# Nanobody substitutions against an Arcobacter YdhG-like protein

The target is a YdhG-like domain-containing protein from an unclassified Arcobacter.

Target sequence: MQYDIDINGPYKELFLYVRELLISFEDMSEKRTSHITSFHCEGSGICYIKTHDTGLTIAMFKGAYLKDEHTLFSGLGKTIRHMYMANKKDIKKDILLEYFQNAIVYNIEKEEKKLMAKLYKKNKVSY

Starting nanobody, numbered sequentially along the chain: EVQLVESGGGLVQAGGSLRLSCAASGRDFEEYIMGWFRQAPGKERTFVARITRRGLSTYYADSVKGRFTISRDNAKNTVYLQMNSLKPEDTAIYYCAASILTYSGGKQYYWGQGTQVTVSS

Folding the sequences together gives this model.
């Protein structure tokens, strides 16, 4: 599992620190694969985290749709945006929590728009 | 399954406050994620606030953040929405919602009848 590489490497303390912030959200679940450690809120993807030779990457699955008020996102992918940390001081705790919470709210609102649209079409209910 | 009844709506002047309550009946209230939605005249129903089962996490739409507070009392089977600094744009029918994951991995939603909030300028 990639998790075992991350907790035995030079950035294990940073990895575990960010992991603890993510699991502090009550409904957050963790999935471990050979490639990544990912986090989901009620089955909706939030991010994955992974260490490498110069630090930790936090990959926000829906980053292209999120506000980046602190200019932390990088990447050119269709939906995914990345944040990078070499130490805990690179991004303040409250800013990390804000970004994670924004991703959770985005998924809540997207799911609820889909639910309302489905009910609207089926029943032709209007205001 | 669960049944939801909202109360506490009414007419209030801009800048004022209201507290909405949602009484739940049925079993296992603590297994439900609770939320508030609202529907303004001629608009679709939209998310306002959500609170997790044990109340350890809360989430808000940008338009109400800092003004509204969701809370729950699992001993009383009740969820609350404290609404402060009310604006005319907050005028809507407010609905309580409960959700729970089903065995098949889907979500089951339950809705109250709604309570009217009218904010005059």
């Amino acid at each position: 599992m990639q998790y075992d590489i991350d907790i035995n490497g030079p950035y294990k303390e940073l990895f575990l620190y960010v992991r603890e912030l993510l699991i502090s959200f009550e409904d957050m679940s963790e999935k471990r694969t050979s490639h990544i450690t990912s986090f989901h809120c009620e089955g909706s993807g939030i991010c994955y985290i992974k260490t490498h030779d110069t630090g930790l990457t936090i990959a926000m699955f829906k980053g292209a749709y999120l506000k980046d008020e602190h200019t932390l996102f990088s990447g050119l992918g269709k939906t995914i945006r990345h944040m990078y940390m070499a130490n805990k001081k690179d991004i303040k705790k409250d800013i990390l929590l804000e970004y994670f919470q924004n991703a959770i709210v985005y998924n809540i609102e997207k799911e609820e728009k889909k639910l309302m649209a489905k009910l609207y079409k089926k029943n032709k209910v209007s205001y | 399954e669960v049944q939801l009844v909202e109360s506490g709506g009414g007419l209030v002047q801009a800048g004022g406050s209201l507290r909405l309550s949602c009484a739940a009946s049925g079993r296992d209230f603590e297994e439900y994620i609770m939320g508030w939605f609202r529907q303004a005249p001629g608009k679709e129903r939209t998310f306002v606030a959500r609170i997790t089962r044990r109340g350890l996490s809360t989430y808000y739409a940008d338009s109400v953040k800092g003004r509204f507070t969701i809370s729950r009392d699992n001993a009383k089977n009740t969820v609350y929405l404290q609404m402060n600094s009310l604006k005319p744009e907050d005028t809507a029918i407010y609905y309580c919602a409960a959700s729970i994951l089903t065995y098949s991995g889907g979500k089951q939603y339950y809705w109250g009848q709604g309570t009217q909030v009218t904010v005059s300028s």

All structures and binding changes here are computed predictions, not measurements.

## Round 1

We begin in the binder's CDR2 loop with Gly55Asp and Ser57Arg. Gly55 only grazes target Glu26, while Ser57 hydrogen-bonds to that residue's backbone. Is weaker binding predicted than for the starting design?

Yes, weaker binding is predicted. Arg57 reaches target Ser24 and Phe25 but gives up the backbone bond. Asp55 hydrogen-bonds with Glu26, yet puts one negative charge beside another, and binder Arg54 loses its salt bridge there. Either substitution could be responsible. The start remains our working design.

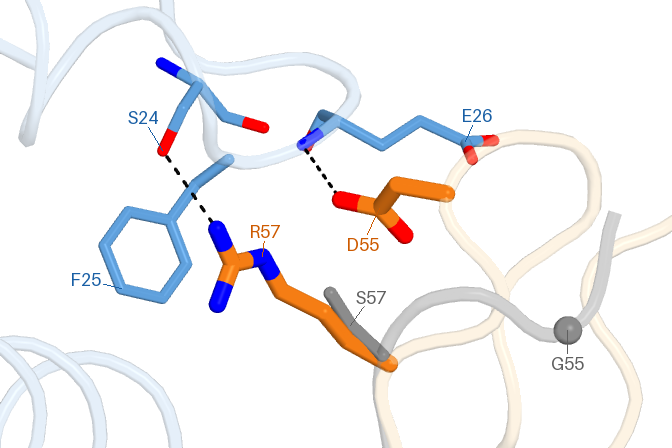
Gly55Asp and Ser57Arg near target Ser24, Phe25 and Glu26, with the old binder laid onto the new pose; old side chains are gray, new ones orange and target residues blue. Dashes in these pictures mark polar contacts in a single prediction; only those that persist from model to model count as bonds in the text.

## Round 2

Next come Thr58His in CDR2 and Tyr109Leu in CDR3. The backbone of Thr58 hydrogen-bonds to target Gln101; Tyr109 bonds to target Glu111 and rests against Leu115. Does the pair disrupt the predicted association?

Yes, severely, and no reliable pose emerges. Leucine cannot supply tyrosine's hydrogen bond, which may matter, though the histidine could also be at fault.

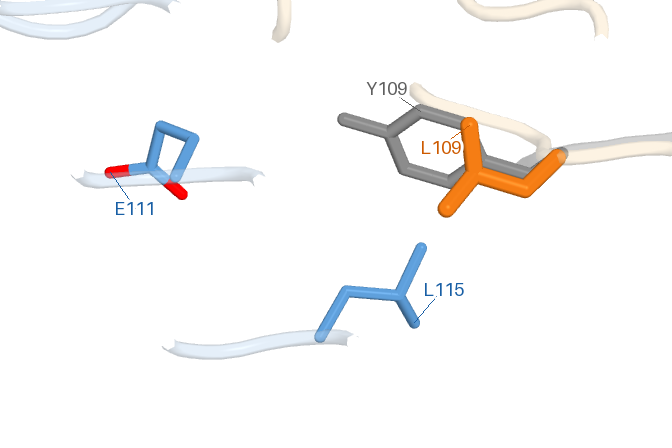
Tyr109Leu with target Glu111 and Leu115.

## Round 3

Now take Thr52Ser and Tyr59Ala, both in CDR2. Thr52 hydrogen-bonds to target Glu26 and touches Asp27. Tyr59 lies across the target's Phe25 and its helical residues Gln101, Ile104, Val105 and Ile108. How would predicted binding shift?

It would probably weaken greatly, and the binder cannot be placed with confidence. Serine keeps a hydroxyl, whereas alanine removes a whole ring from a mostly hydrophobic patch, making position 59 the likelier cause.

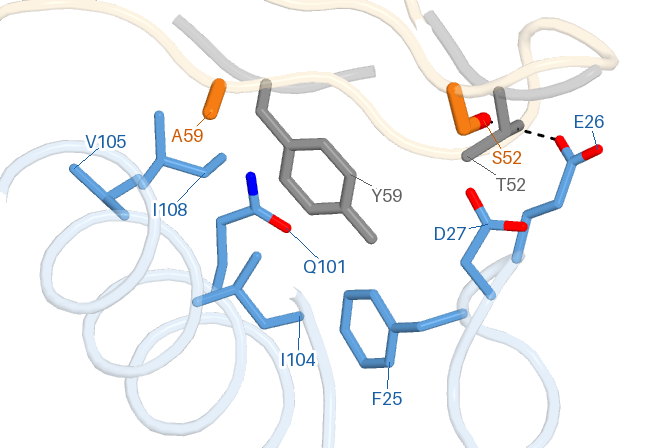
Tyr59Ala and Thr52Ser with target Phe25, Glu26, Asp27, Gln101, Ile104, Val105 and Ile108.

## Round 4

Ser57Tyr and Tyr59Glu replace the serine bonded to target Glu26's backbone and the ring lying on the target helix. Is this variant a weaker or stronger partner?

Much weaker, the prediction says, with no trustworthy pose. Burying a carboxylate against isoleucine and valine is generally costly, and tyrosine may be too bulky for position 57.

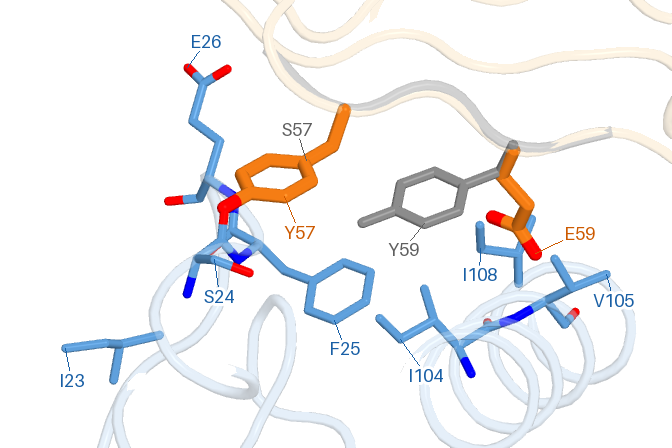
Tyr59Glu and Ser57Tyr, laid onto the earlier design's pose, near target Phe25, Glu26, Ile104, Val105 and Ile108.

## Round 5

In CDR3 we try Lys107Leu and Tyr109Phe. Lys107 forms salt bridges with target Glu42 and Glu111, and Tyr109 also bonds to Glu111. Would you expect the binder's hold to loosen?

Yes, it is predicted to loosen sharply, leaving the pose uncertain. Both substitutions remove polar groups facing acidic residues, so the glutamates may be left without partners.

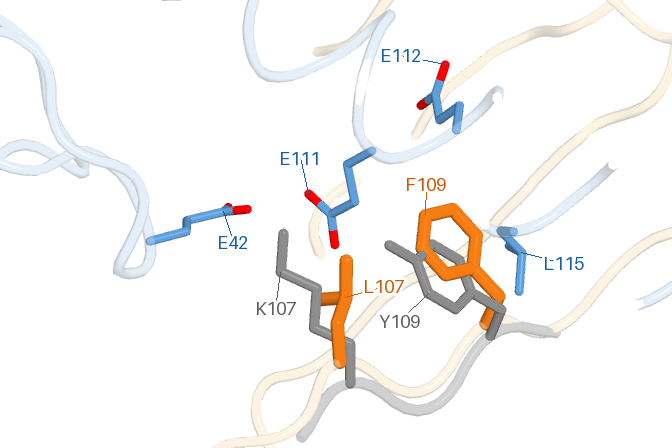
Lys107Leu and Tyr109Phe, laid onto the earlier design's pose, with target Glu42, Glu111, Glu112 and Leu115.

## Round 6

Consider Arg54His, Leu56Lys and Lys107Arg. In CDR2, Arg54 and Leu56 both contact target Glu26 and bond to it through their backbones, with Arg54 adding a salt bridge. Lys107 pairs with target Glu42 and Glu111. Would one expect poorer binding than with the working design?

No, better binding is predicted. His54 replaces the salt bridge with a hydrogen bond, Lys56 keeps leucine's contacts, and Arg107 finds no steady partner. Lysine may suit the acidic surroundings, but the contacts do not really explain the gain. All three substitutions enter the working design.

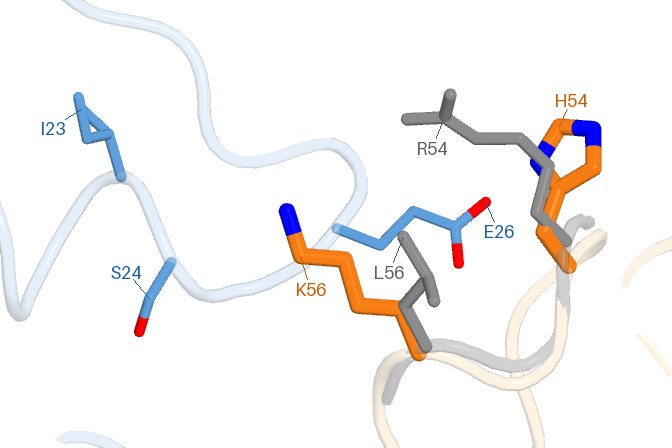
Arg54His and Leu56Lys with target Ile23, Ser24 and Glu26.

## Round 7

Arg50Tyr now joins Gly55Asp and Ser57Arg in CDR2. Arg50 forms salt bridges with target Glu42 and Glu112 and leans on Ile108; Gly55 skims target Glu26, and Ser57 bonds to its backbone. Is association disrupted in the prediction?

Yes, heavily. Tyr50 retains only the Ile108 contact, Asp55 has no lasting partner, and Arg57 again turns to target Ser24 and Phe25. The other two substitutions cost less in round 1, which points toward Arg50's lost salt bridges, although the background has changed.

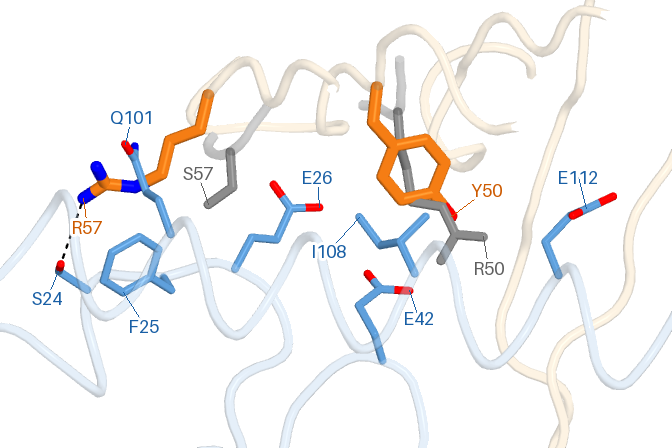
Ser57Arg and Arg50Tyr with target Ser24, Phe25, Glu26, Glu42, Ile108 and Glu112.

## Round 8

Thr52Leu and Arg53Gly alter neighbours in CDR2. Thr52 hydrogen-bonds to target Glu26, and Arg53 forms a salt bridge with target Asp27. Which way would computed binding move?

It would likely fall a long way, and no dependable pose is found. Neither new side chain can make those interactions, so the target's acidic loop presumably loses its anchors.

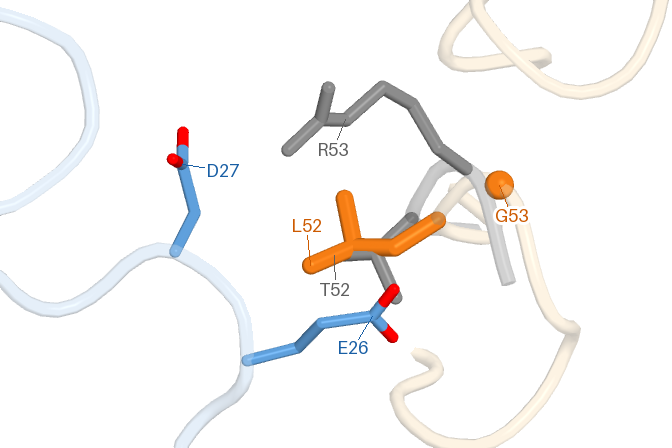
Thr52Leu and Arg53Gly with target Glu26 and Asp27.

## Round 9

Arg50Lys and Tyr59Trp each stay within a chemical family. Arg50 bridges target Glu42 and Glu112, while Tyr59 covers the patch around target Ile104 and Val105. Do we get a weaker or a stronger partner?

A far weaker one is predicted, without a convincing pose. Lysine lacks arginine's broad, forked tip, and tryptophan is larger than tyrosine, so shape may matter at either site.

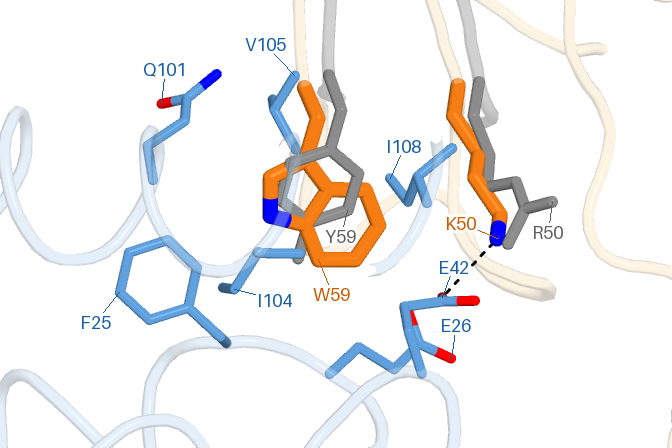
Tyr59Trp and Arg50Lys with target Phe25, Glu42, Gln101, Ile104, Val105 and Ile108.

## Round 10

With Arg53Asn and His54Tyr, we change the salt-bridge partner of target Asp27 and a hydrogen-bond partner of target Glu26. Should we expect a looser hold?

Yes, a much looser one is expected. Asn53 hardly reaches Glu26, and Tyr54 lies against it without hydrogen bonding. Binder Thr52 and Tyr59 pick up contacts with Asp27, but these apparently cannot replace the lost polar interactions.

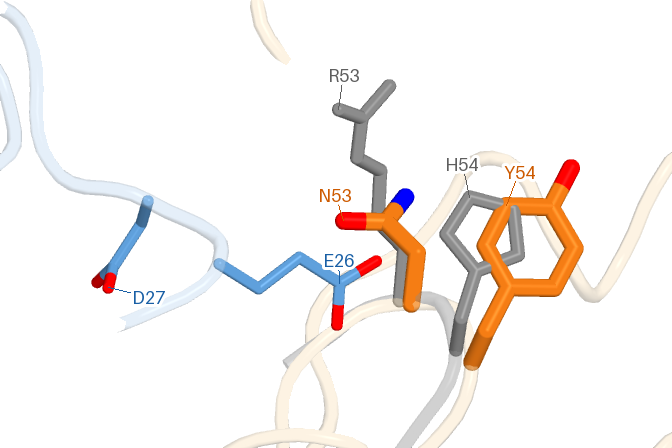
His54Tyr and Arg53Asn with target Glu26 and Asp27.

## Round 11

Next are Arg50Ile and Thr58Ser. Arg50 engages target Glu42, Glu112 and Ile108, and Thr58 bonds through its backbone to target Gln101. Is this variant predicted to bind less well?

Yes, far weaker binding is predicted. Ile50 still meets Ile108 but offers the glutamates nothing, and Ser58 merely brushes Gln101. As with tyrosine at position 50, hydrophobic contact alone seems insufficient, though the serine may contribute to the loss.

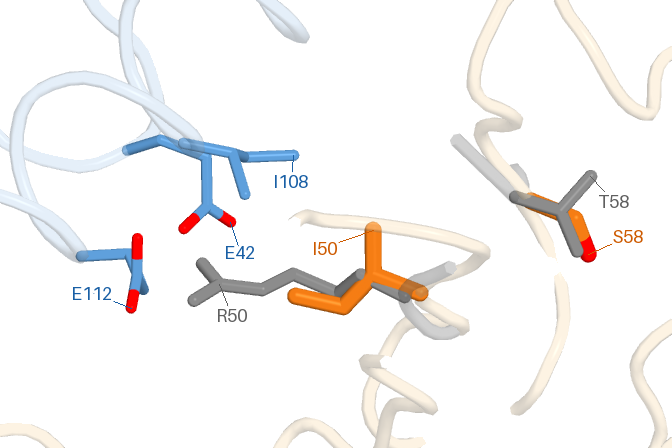
Arg50Ile and Thr58Ser with target Glu42, Ile108 and Glu112.

## Round 12

We pair Ile33Tyr in CDR1 with Ser57Asn. Ile33 sits at the margin of target Asp27 and Glu42, while Ser57 bonds to target Glu26's backbone. Does this disrupt the modelled association?

No, association is predicted to improve. Tyr33 packs against Asp27 and hydrogen-bonds to it. Asn57 preserves the backbone bond, which arginine did not, and adds contact with target Phe25. Binder Lys56 also gains a bond to target Ser24's backbone. Extending the interface while keeping its bonds plausibly helps, and both substitutions are carried forward.

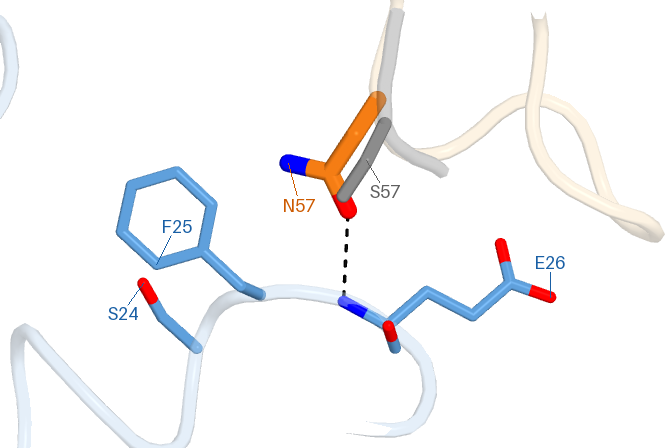
Ser57Asn with target Ser24, Phe25 and Glu26.

## Round 13

Now Arg50Met accompanies Tyr59Trp. Arg50 still pairs with target Glu42 and Glu112, and Tyr59 rests on target Gln101, Ile104, Val105 and Ile108. How would predicted binding respond?

It would probably drop steeply, with no credible pose. Methionine is long but uncharged, so it cannot form the salt bridges. Tryptophan may also fit poorly, but it has only been tried alongside a replacement of Arg50.

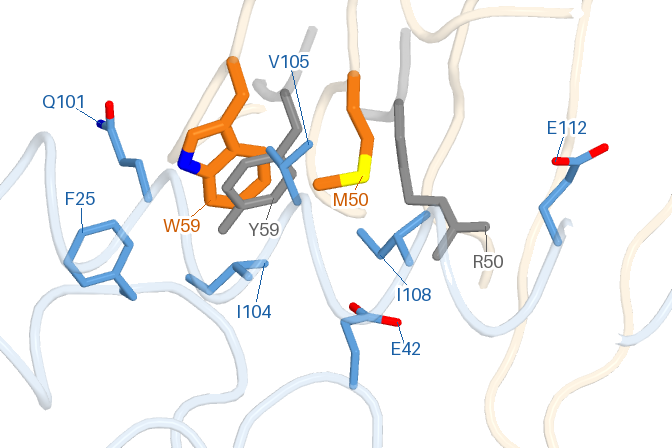
Tyr59Trp and Arg50Met with target Glu42, Gln101, Ile104, Val105, Ile108 and Glu112.

## Round 14

Take His54Tyr with Tyr109Phe. His54 hydrogen-bonds to target Glu26; Tyr109 now bonds to target Glu112 and packs against both it and Leu115. Is the variant a stronger partner or a weaker one?

Far weaker, it appears from the prediction. Tyr54 keeps its backbone bond and packing but loses the side-chain bond, while Phe109 holds only Leu115. Each site gives up a hydrogen bond to a glutamate, and either loss could matter.

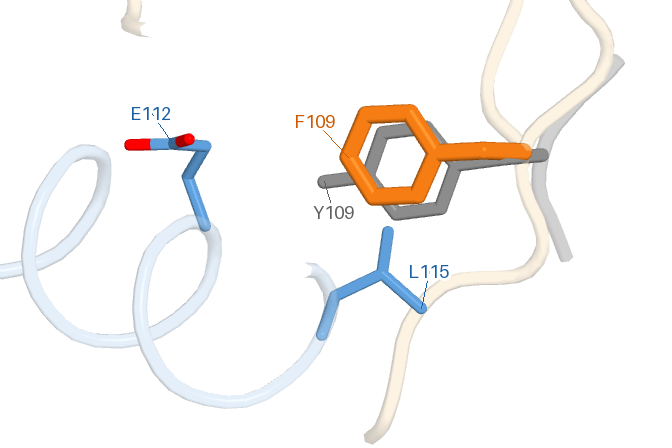
Tyr109Phe with target Glu112 and Leu115.

## Round 15

Here we try Tyr33Asp and Tyr109His. Tyr33 hydrogen-bonds to target Asp27, and Tyr109 bonds to target Glu112 while touching Leu115. Would you expect these to loosen the hold?

No, it is predicted to tighten, and both join the working design. His109 lets go of Leu115 but keeps the Glu112 bond, suggesting that a polar group counts for more than packing here. Asp33 sits near the like charges of target Asp27 and Glu42, so its contacts do not explain the gain. The benefit may arise in the binder's framework, where Gly42 now bonds through its backbone to target Tyr120, and Glu44 meets target Ala117 and Tyr120.

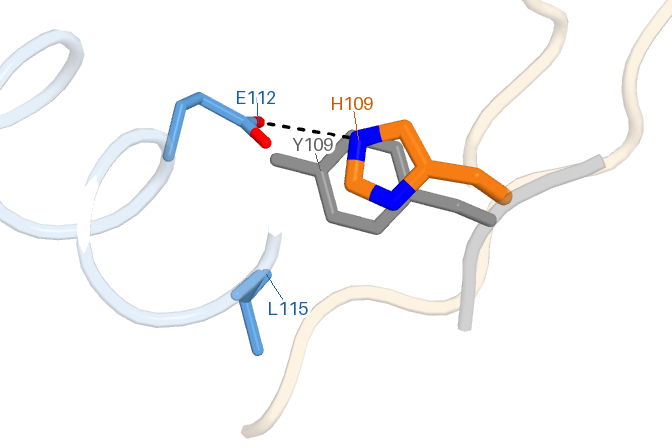
Tyr109His with target Glu112 and Leu115.

## Round 16

Gly55Arg, Thr58Lys and Tyr59Val all fall in CDR2. Gly55 is barely in reach of target Glu26, Thr58 bonds to target Gln101, and Tyr59 spans the helix from Gln101 to Ile108. Would one expect worse binding than with the working design?

Yes, much worse binding is expected. All three new residues make only glancing contact, the pose shifts, and binder Gly42 loses its bond to target Tyr120. Valine is probably too small to cover the patch, though the other substitutions may share responsibility.

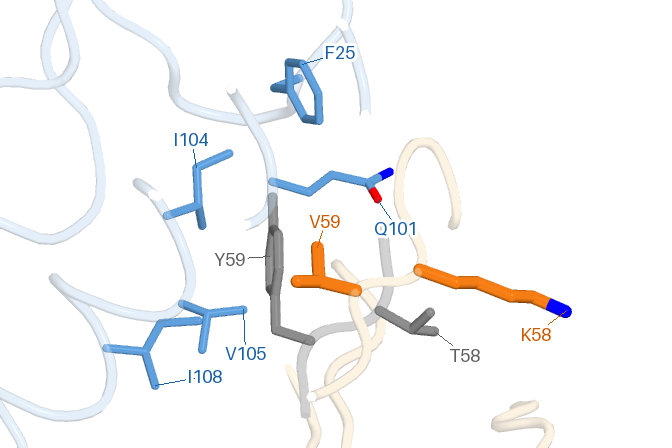
Tyr59Val and Thr58Lys with target Phe25, Gln101, Ile104, Val105 and Ile108.

## Round 17

Consider Arg50Lys with Asn57Arg. Arg50 links target Glu42 and Glu112, while Asn57 touches target Phe25 and bonds to Glu26's backbone. Does this pair disrupt the computed association?

Yes, it is predicted to weaken. Lys50 keeps Glu42 and Ile108 but misses Glu112, suggesting that charge alone does not replace arginine's reach. Arg57 keeps Phe25 but again trades the Glu26 bond for bonding to target Ser24. The working design stays as it was.

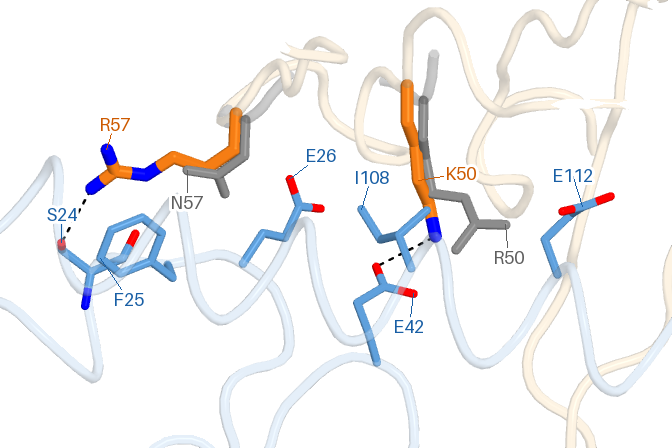
Asn57Arg and Arg50Lys with target Ser24, Phe25, Glu26, Glu42, Ile108 and Glu112.

## What the predictions favor

The best design is that of round 15, carrying Ile33Asp, Arg54His, Leu56Lys, Ser57Asn, Lys107Arg and Tyr109His. Its interface is confidently modelled, and it is predicted to bind far better than the start.

Final sequence: EVQLVESGGGLVQAGGSLRLSCAASGRDFEEYDMGWFRQAPGKERTFVARITRHGKNTYYADSVKGRFTISRDNAKNTVYLQMNSLKPEDTAIYYCAASILTYSGGRQHYWGQGTQVTVSS

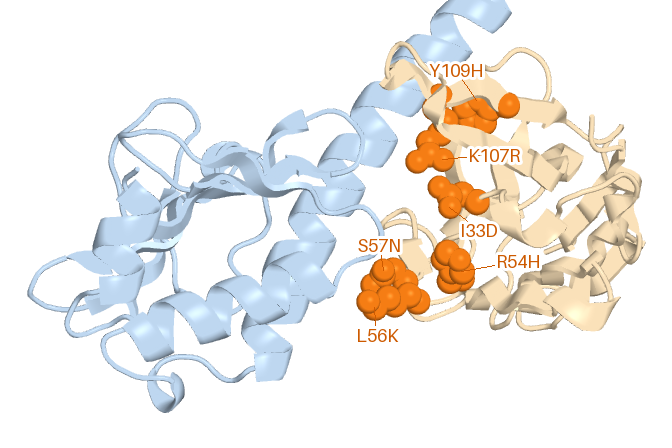
The whole final complex, with the target pale blue, the binder pale orange and side chains that differ from the start as orange spheres.

So what does this target want? Substitutions always came in groups, so each preference is an inference. Around the target's Glu26 and Asp27, the predictions favor polar partners in the binder: Thr52, Arg53, His54 and a compact hydrogen-bonding residue such as asparagine at 57. Target Glu42 and Glu112 are best served by binder Arg50, which reaches both. A hydrogen-bonding ring at binder position 109 also meets Glu112, and Arg107 pairs with Glu42 in the final model.

Along the target helix, the predictions favor binder Tyr59 over Ile104, Val105 and Ile108, with Thr58 bonded to Gln101. The binder's framework residues Phe37, Arg45, Phe47 and Trp111 cover the stretch from target Ile108 to Met116, though they were never varied.

The predictions discourage replacing binder Arg50 or Tyr59, even with close relatives, as well as bulky residues at 57, tyrosine at 54 and purely hydrophobic side chains at 52, 107 or 109. Binder position 33 seems more tolerant, but nothing shows that its aspartate helps beside this acidic surface.